# Side-chain substitutions in a minibinder against a GntR family regulator

The target is a GntR family transcriptional regulator.

Target sequence: MNTTTDGTASGVGKRTRAAEPREPKHETLRRALLDLVEGAAPHDPLPSERDLMARYDVSRVTVRRAIERLSQEGHVYRVQGSGTFVAERETISKSLHLTSFSEDIRARRMTPAGRLLLMERVPADVVNARDLFVEPGTPLIHLERLRTADGEPMCLENVWLPEALLPGLLDQGEPASLYTLLERAGAAPESAQQTVRATLVDAAQAALLNVPPQFPALYVERVTRDARGRAVERAVSLYRADRYDFTFTITRERRP

Starting minibinder sequence: GKKRRDLRKAKRAIEYLQEVIAALKRQLAAVGDGDDRDELRRKIKANQDYLQKNQDAYAAIAAQ

Predicted structure:
Amino acid sequence: MNTTTDGTASGVGKRTRAAEPREPKHETLRRALLDLVEGAAPHDPLPSERDLMARYDVSRVTVRRAIERLSQEGHVYRVQGSGTFVAERETISKSLHLTSFSEDIRARRMTPAGRLLLMERVPADVVNARDLFVEPGTPLIHLERLRTADGEPMCLENVWLPEALLPGLLDQGEPASLYTLLERAGAAPESAQQTVRATLVDAAQAALLNVPPQFPALYVERVTRDARGRAVERAVSLYRADRYDFTFTITRERRP
Amino acid sequence: GKKRRDLRKAKRAIEYLQEVIAALKRQLAAVGDGDDRDELRRKIKANQDYLQKNQDAYAAIAAQ
Repeated sequence: MNTTTDGTASGVGKRTRAAEPREPKHETLRRALLDLVEGAAPHDPLPSERDLMARYDVSRVTVRRAIERLSQEGHVYRVQGSGTFVAERETISKSLHLTSFSEDIRARRMTPAGRLLLMERVPADVVNARDLFVEPGTPLIHLERLRTADGEPMCLENVWLPEALLPGLLDQGEPASLYTLLERAGAAPESAQQTVRATLVDAAQAALLNVPPQFPALYVERVTRDARGRAVERAVSLYRADRYDFTFTITRERRP
Repeated sequence: GKKRRDLRKAKRAIEYLQEVIAALKRQLAAVGDGDDRDELRRKIKANQDYLQKNQDAYAAIAAQ
């Protein structure tokens, strides 16, 4: 039985640009235990240390390291003489974190960029008026950008926001960060409702995204709200389905 | 309306790609022999193909 390794902490089949190092046993076990915790109710017991040693063919030190890590992260707690138990999660929503395209790409250690294709004032149509809670005809700023990661096109992003939230934006040109401008204007993004659908890109979209016509894309619609609940931005983005996905953990409710 | 907007977007994409290709060609002219040259050539070709897609799209939209 191998006792301990202090290798790279990472997900299981994670294959990167680097060589495929063998993941440390305690990290493999941690991920397996995290899956158990995410599927369990608060205060459910975890298997005993002895059971885990046998199930995963690891040393006691390896088990303890994995459990200690989960405890430090707040996922479990120990009761002397009784074992390890699933910690009660905070009552906060399980929604995805609200992030910008640039934040997503940087998290993957790539270089985000973009090219402004269109920036103009437009009157709110029926859909934008509904989603932004403004009167039809209200002046909006519309931006369309071709977003890239390491120079490769990833998404066509369309954004609409009420001009009144950022007066003078149209005269200033493409902002380095729209979220930063909204924060400065007292309209900081706090939450969003997001819908994802499959679609096929048309010929003009395919050319911009450097893909064949009718290529599959994720159609992502987002309405972003500030802390007051005010809609501050509506976005519609087409992500290349071969370059981008959405991954999140879903848990089953225990109550009837 | 839509035709005019689509033509502007295609034109902006064409201009962008012409700038990218020109920059890559300058980089190619500045480097010596080796793997860096082959990679730059591949990038230039890929971007030339991408440019052609957008030039074709522009022409198709203009003909509508």

All structures and outcomes here are computed predictions, and none has been measured in a laboratory.

## 1. p.Arg12Tyr + p.Tyr50Ala

The pair p.Arg12Tyr + p.Tyr50Ala is predicted to be severely damaging. In the starting design, Arg12 on binder helix 1 hydrogen-bonds to the target's Leu116 backbone, while Tyr50 on helix 2 rests against target Pro153, Leu208 and Asn210. The variant cannot be placed reliably. Losing the ring at position 50 may matter, but either substitution could be responsible.

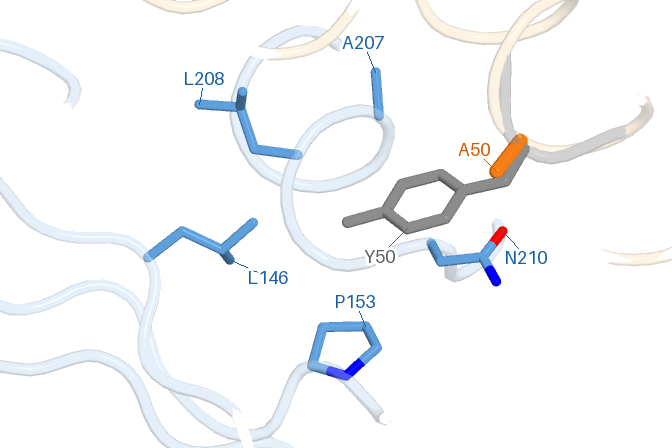
The site of p.Tyr50Ala, overlaid on the earlier pose, with the old side chain gray, the new one orange and target residues, including Pro153, Leu208 and Asn210, blue. Throughout, dashed lines are the polar contacts of just the one model drawn; the text follows the consensus of the predictions, so the two can differ.

## 2. p.Glu19Asp

With p.Glu19Asp, computed binding goes down sharply. Binder Glu19, on helix 1, forms a salt bridge with target Arg115. Aspartate keeps the charge but is one methylene shorter, so it may lack the reach, although the modelled complex is too uncertain to show this.

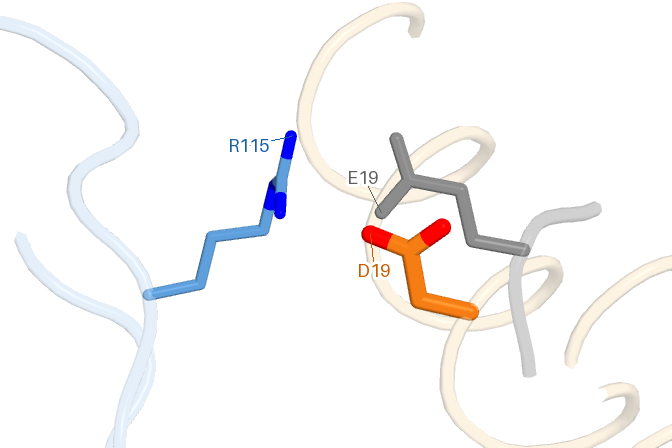
The substitution p.Glu19Asp beside target Arg115.

## 3. p.Tyr16Gln

The substitution p.Tyr16Gln is predicted to be strongly damaging, and the starting design stays in place. Binder Tyr16 lies against target Arg115, and the variant has no dependable binding geometry. A flexible amide probably cannot replace the broad surface that a ring offers arginine.

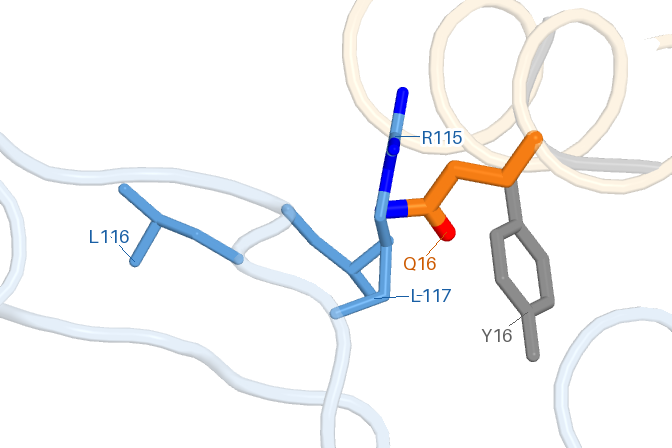
An overlay of p.Tyr16Gln on the earlier pose, with target Arg115, Leu116 and Leu117.

## 4. p.Lys53Asn

For p.Lys53Asn, computed binding goes up greatly, making this the best design so far. Lys53 on binder helix 2 hydrogen-bonds to target Asn210, whereas Asn53 only grazes that residue and Ala207. The binder also shifts, and its Tyr16 gains packing against target Gly114 and Leu146 and a hydrogen bond to Thr148. The benefit may therefore come from a shorter, neutral side chain letting the binder settle differently.

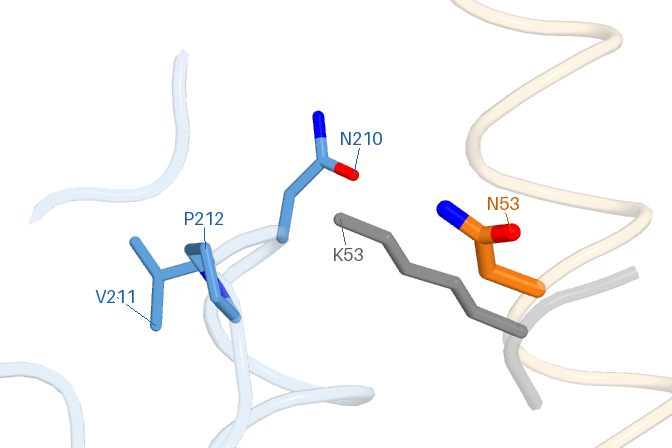
The substitution p.Lys53Asn near target Asn210, Val211 and Pro212.

## 5. p.Lys9Phe + p.Ala13Ile

Combining p.Lys9Phe + p.Ala13Ile is predicted to be very damaging. Binder Lys9 lies on target Leu117 and forms a salt bridge with Glu144, while binder Ala13 just brushes target Leu117 and Leu208. No trustworthy complex emerges for the variant. Lost charge pairing and crowding by isoleucine are both plausible causes.

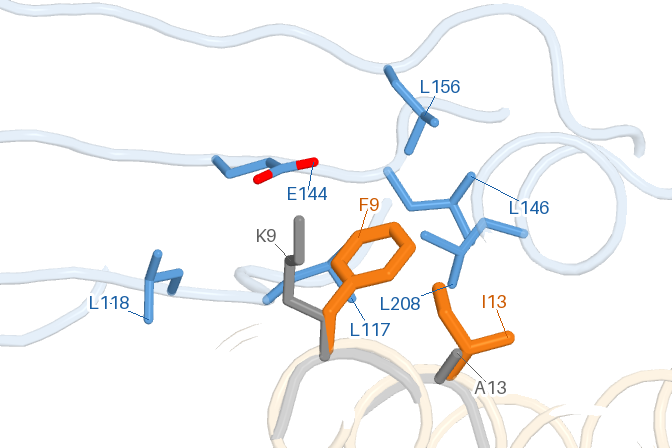
An overlay of p.Lys9Phe + p.Ala13Ile on the earlier pose, with target Leu117, Glu144 and Leu208.

## 6. p.Lys9Arg + p.Glu15Tyr

After p.Lys9Arg + p.Glu15Tyr, computed binding goes down steeply. Arginine could in principle preserve binder Lys9's bridge to target Glu144, and binder Glu15 has only marginal contact with target Arg115. The variant's placement is uncertain, and these contacts do not explain so large a loss.

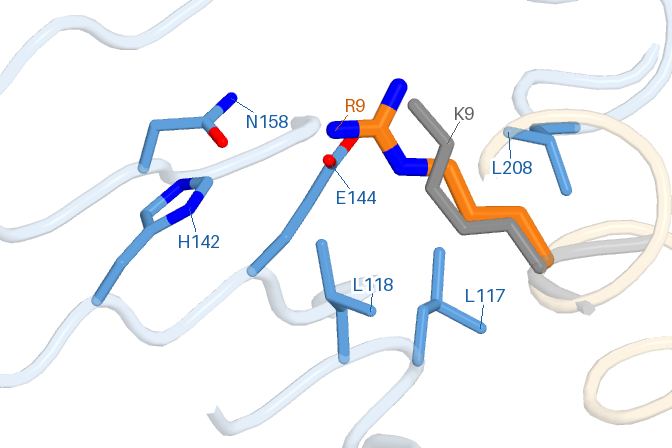
An overlay of p.Lys9Arg on the earlier pose, with target Leu117, His142 and Glu144.

## 7. p.Arg12Asn + p.Tyr50Trp

The pair p.Arg12Asn + p.Tyr50Trp is predicted to be advantageous, and both are carried forward. Binder Asn12 hydrogen-bonds to the target backbone at Leu117 instead of Leu116, and removes a positive charge from beside target Arg115. Binder Trp50 trades packing against target Leu208 for Leu146, keeps Pro153 and Asn210, and hydrogen-bonds to the backbone of Ala207 as well as Leu208. Reduced repulsion and a larger ring could each help, but their effects are not separated.

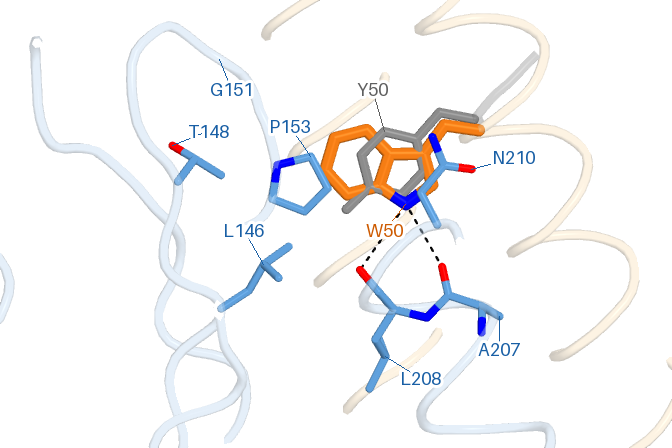
The substitution p.Tyr50Trp among target Leu146, Pro153, Ala207, Leu208 and Asn210.

## 8. p.Lys9Tyr + p.Trp50Tyr

With p.Lys9Tyr + p.Trp50Tyr, computed binding goes down. Binder Tyr9 reaches more of the target, including Leu156 and Leu208, but replaces the salt bridge to Glu144 with a hydrogen bond. The restored Tyr50 packs only against target Asn210. The binder moves, and its Arg5 switches from target Glu120 to Asp202. The new contacts apparently fail to offset those surrendered.

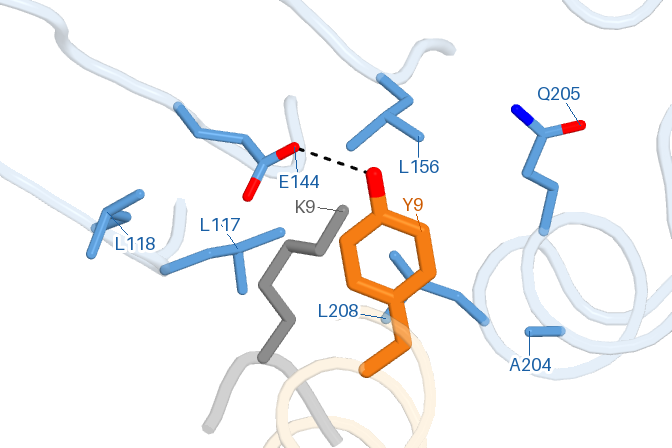
The substitution p.Lys9Tyr with target Leu117, Glu144, Leu156 and Leu208.

## 9. p.Tyr16Gln + p.Ile61Leu

Together, p.Tyr16Gln + p.Ile61Leu are predicted to be highly damaging. Binder Gln16 still touches target Arg115 and adds a hydrogen bond to the Leu116 backbone, but loses Gly114 and Leu146. The salt bridges from binder Glu15 and Glu19 to Arg115 also disappear. Neither residue at binder position 61 makes lasting contact, which, alongside step 3, points to the missing ring.

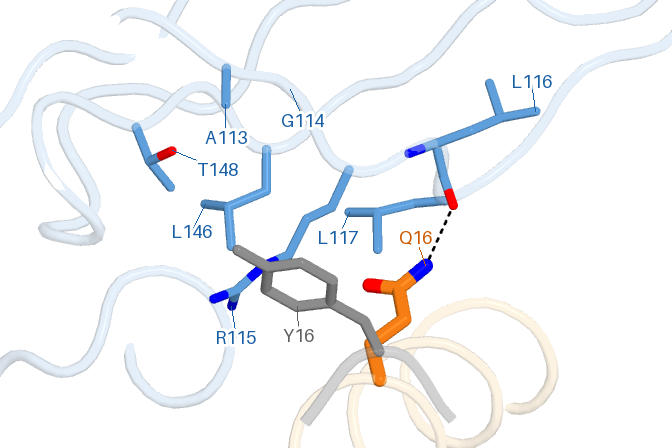
The substitution p.Tyr16Gln with target Gly114, Arg115, Leu116 and Leu146.

## 10. p.Lys2Arg

The substitution p.Lys2Arg is predicted to be tolerated, leaving the best design so far unchanged. Either side chain, at the start of binder helix 1, only skims target Asp202, which may explain the indifference. Added packing between binder Arg5 and target Glu120 brings no evident benefit.

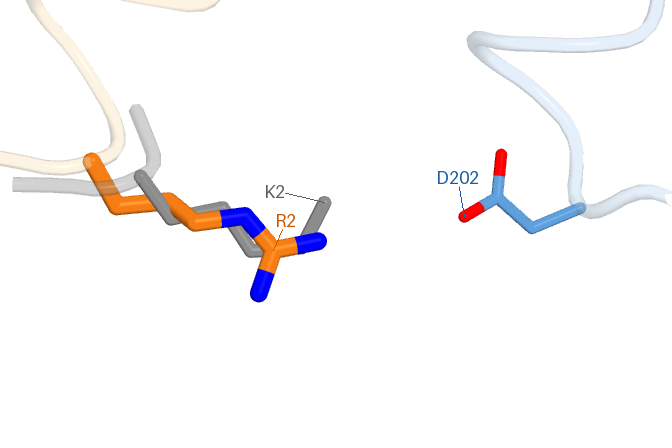
The substitution p.Lys2Arg beside target Asp202.

## 11. p.Lys9Met + p.Asn12Met

Under p.Lys9Met + p.Asn12Met, computed binding goes down markedly. Binder Met9 meets target Leu208 but gives up Leu117 and the Glu144 salt bridge. Binder Met12 stays against target Leu117 without the backbone hydrogen bond, and binder Arg5 loses its bridge to target Glu120. Hydrophobic contact seems a poor exchange for these polar interactions, though neither substitution is tested alone.

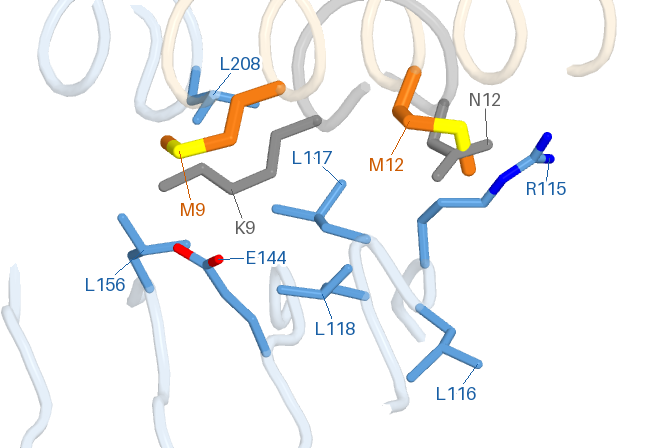
The pair p.Lys9Met + p.Asn12Met with target Leu117, Glu144 and Leu208.

## 12. p.Tyr16Trp

With p.Tyr16Trp, computed binding holds about level, and tyrosine is retained. Binder Trp16 keeps the packing against target Arg115 and Leu146 while exchanging Gly114 for Thr148. Set beside the glutamine variants, this suggests that an aromatic face matters more than the particular ring.

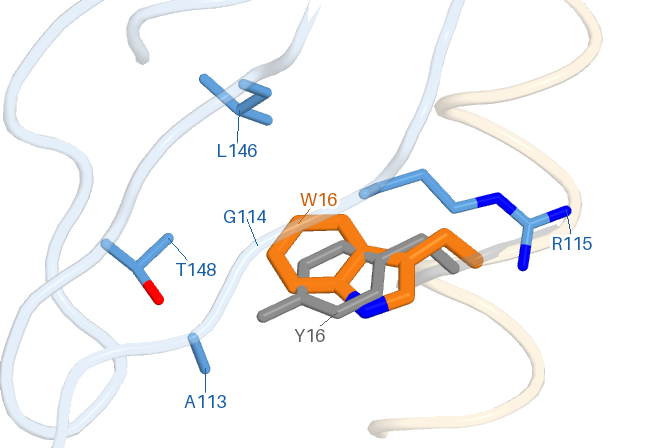
The substitution p.Tyr16Trp with target Gly114, Arg115, Leu146 and Thr148.

## 13. p.Glu19Leu

The substitution p.Glu19Leu is predicted to be severely damaging. Leucine cannot form binder Glu19's salt bridge to target Arg115, and the variant finds no reliable placement. Taken with step 2, this implies that both charge and length matter.

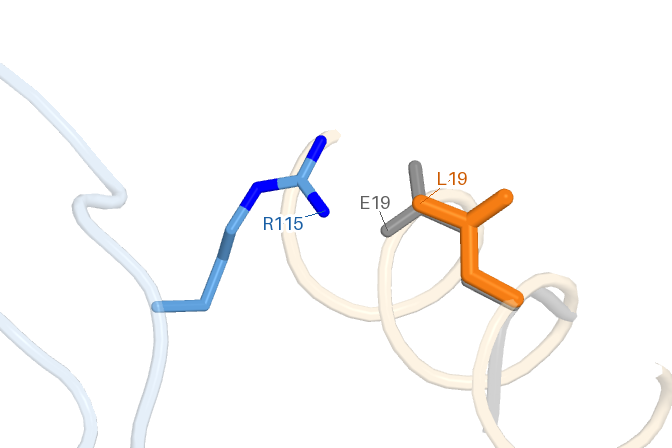
An overlay of p.Glu19Leu on the earlier pose, with target Arg115.

## 14. p.Asn12Ser

Introducing p.Asn12Ser is predicted to be tolerated, and asparagine stays. Binder Ser12 remains against target Leu117, replacing the hydrogen bond to its backbone with bonds to Arg115 and the Leu116 backbone. Either small, neutral, polar residue appears to suit this target strand.

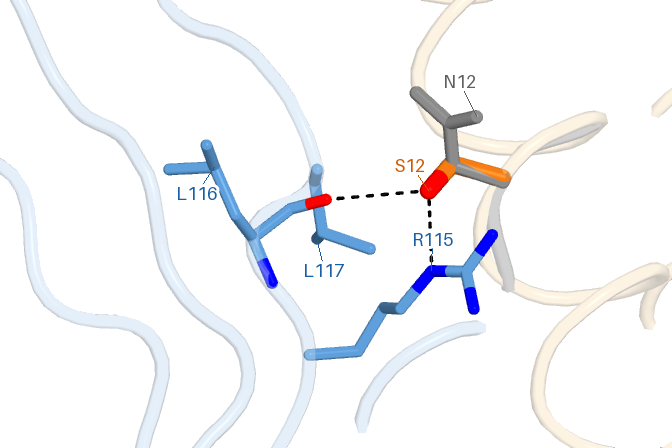
The substitution p.Asn12Ser alongside target Arg115, Leu116 and Leu117.

## 15. p.Ala10Leu

With p.Ala10Leu, computed binding goes up, and the substitution is kept. Ala10 on binder helix 1 has no consistent target contact, whereas leucine reaches target Leu208. Binder Asp6 and Ile61 also come to rest against target Ala204. The added nonpolar contact with this target helix probably outweighs the approach of Asp6 to the similarly charged target Asp202.

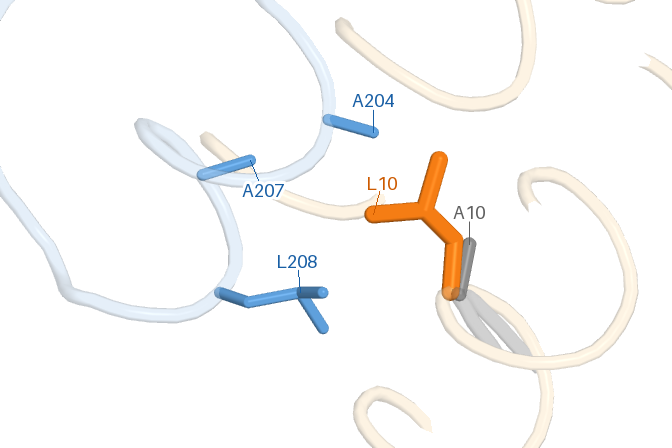
The substitution p.Ala10Leu with target Ala204, Ala207 and Leu208.

## The resulting design and the target's preferences

The best design overall carries p.Ala10Leu + p.Arg12Asn + p.Tyr50Trp + p.Lys53Asn. Its predicted binding is far better than that of the starting design, and its interface is modelled with confidence.

Final minibinder sequence: GKKRRDLRKLKNAIEYLQEVIAALKRQLAAVGDGDDRDELRRKIKANQDWLQNNQDAYAAIAAQ

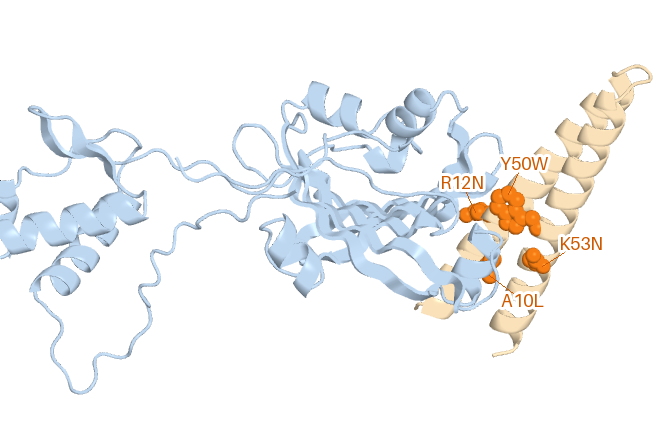
The whole final complex, with the target pale blue, the binder pale orange and side chains that differ from the start as orange spheres.

On binder helix 1, the predictions favor glutamate at position 19 and an aromatic ring at 16, both engaging target Arg115. They favor a small, neutral hydrogen-bonding residue at 12 and leucine at 10 against target Leu208. Lysine at 9, paired with target Glu144, also appears preferred, although every replacement comes with a second substitution. Binder Arg5 and Arg8 pair with target Glu120 but are never varied.

On binder helix 2, the predictions favor asparagine over lysine at 53 and, on the evidence of paired substitutions, tryptophan at 50 against target Leu146, Pro153 and Asn210. Across the binder, they argue against shortening or neutralizing Glu19, removing the ring at 16, or giving up salt bridges merely to add hydrophobic contact.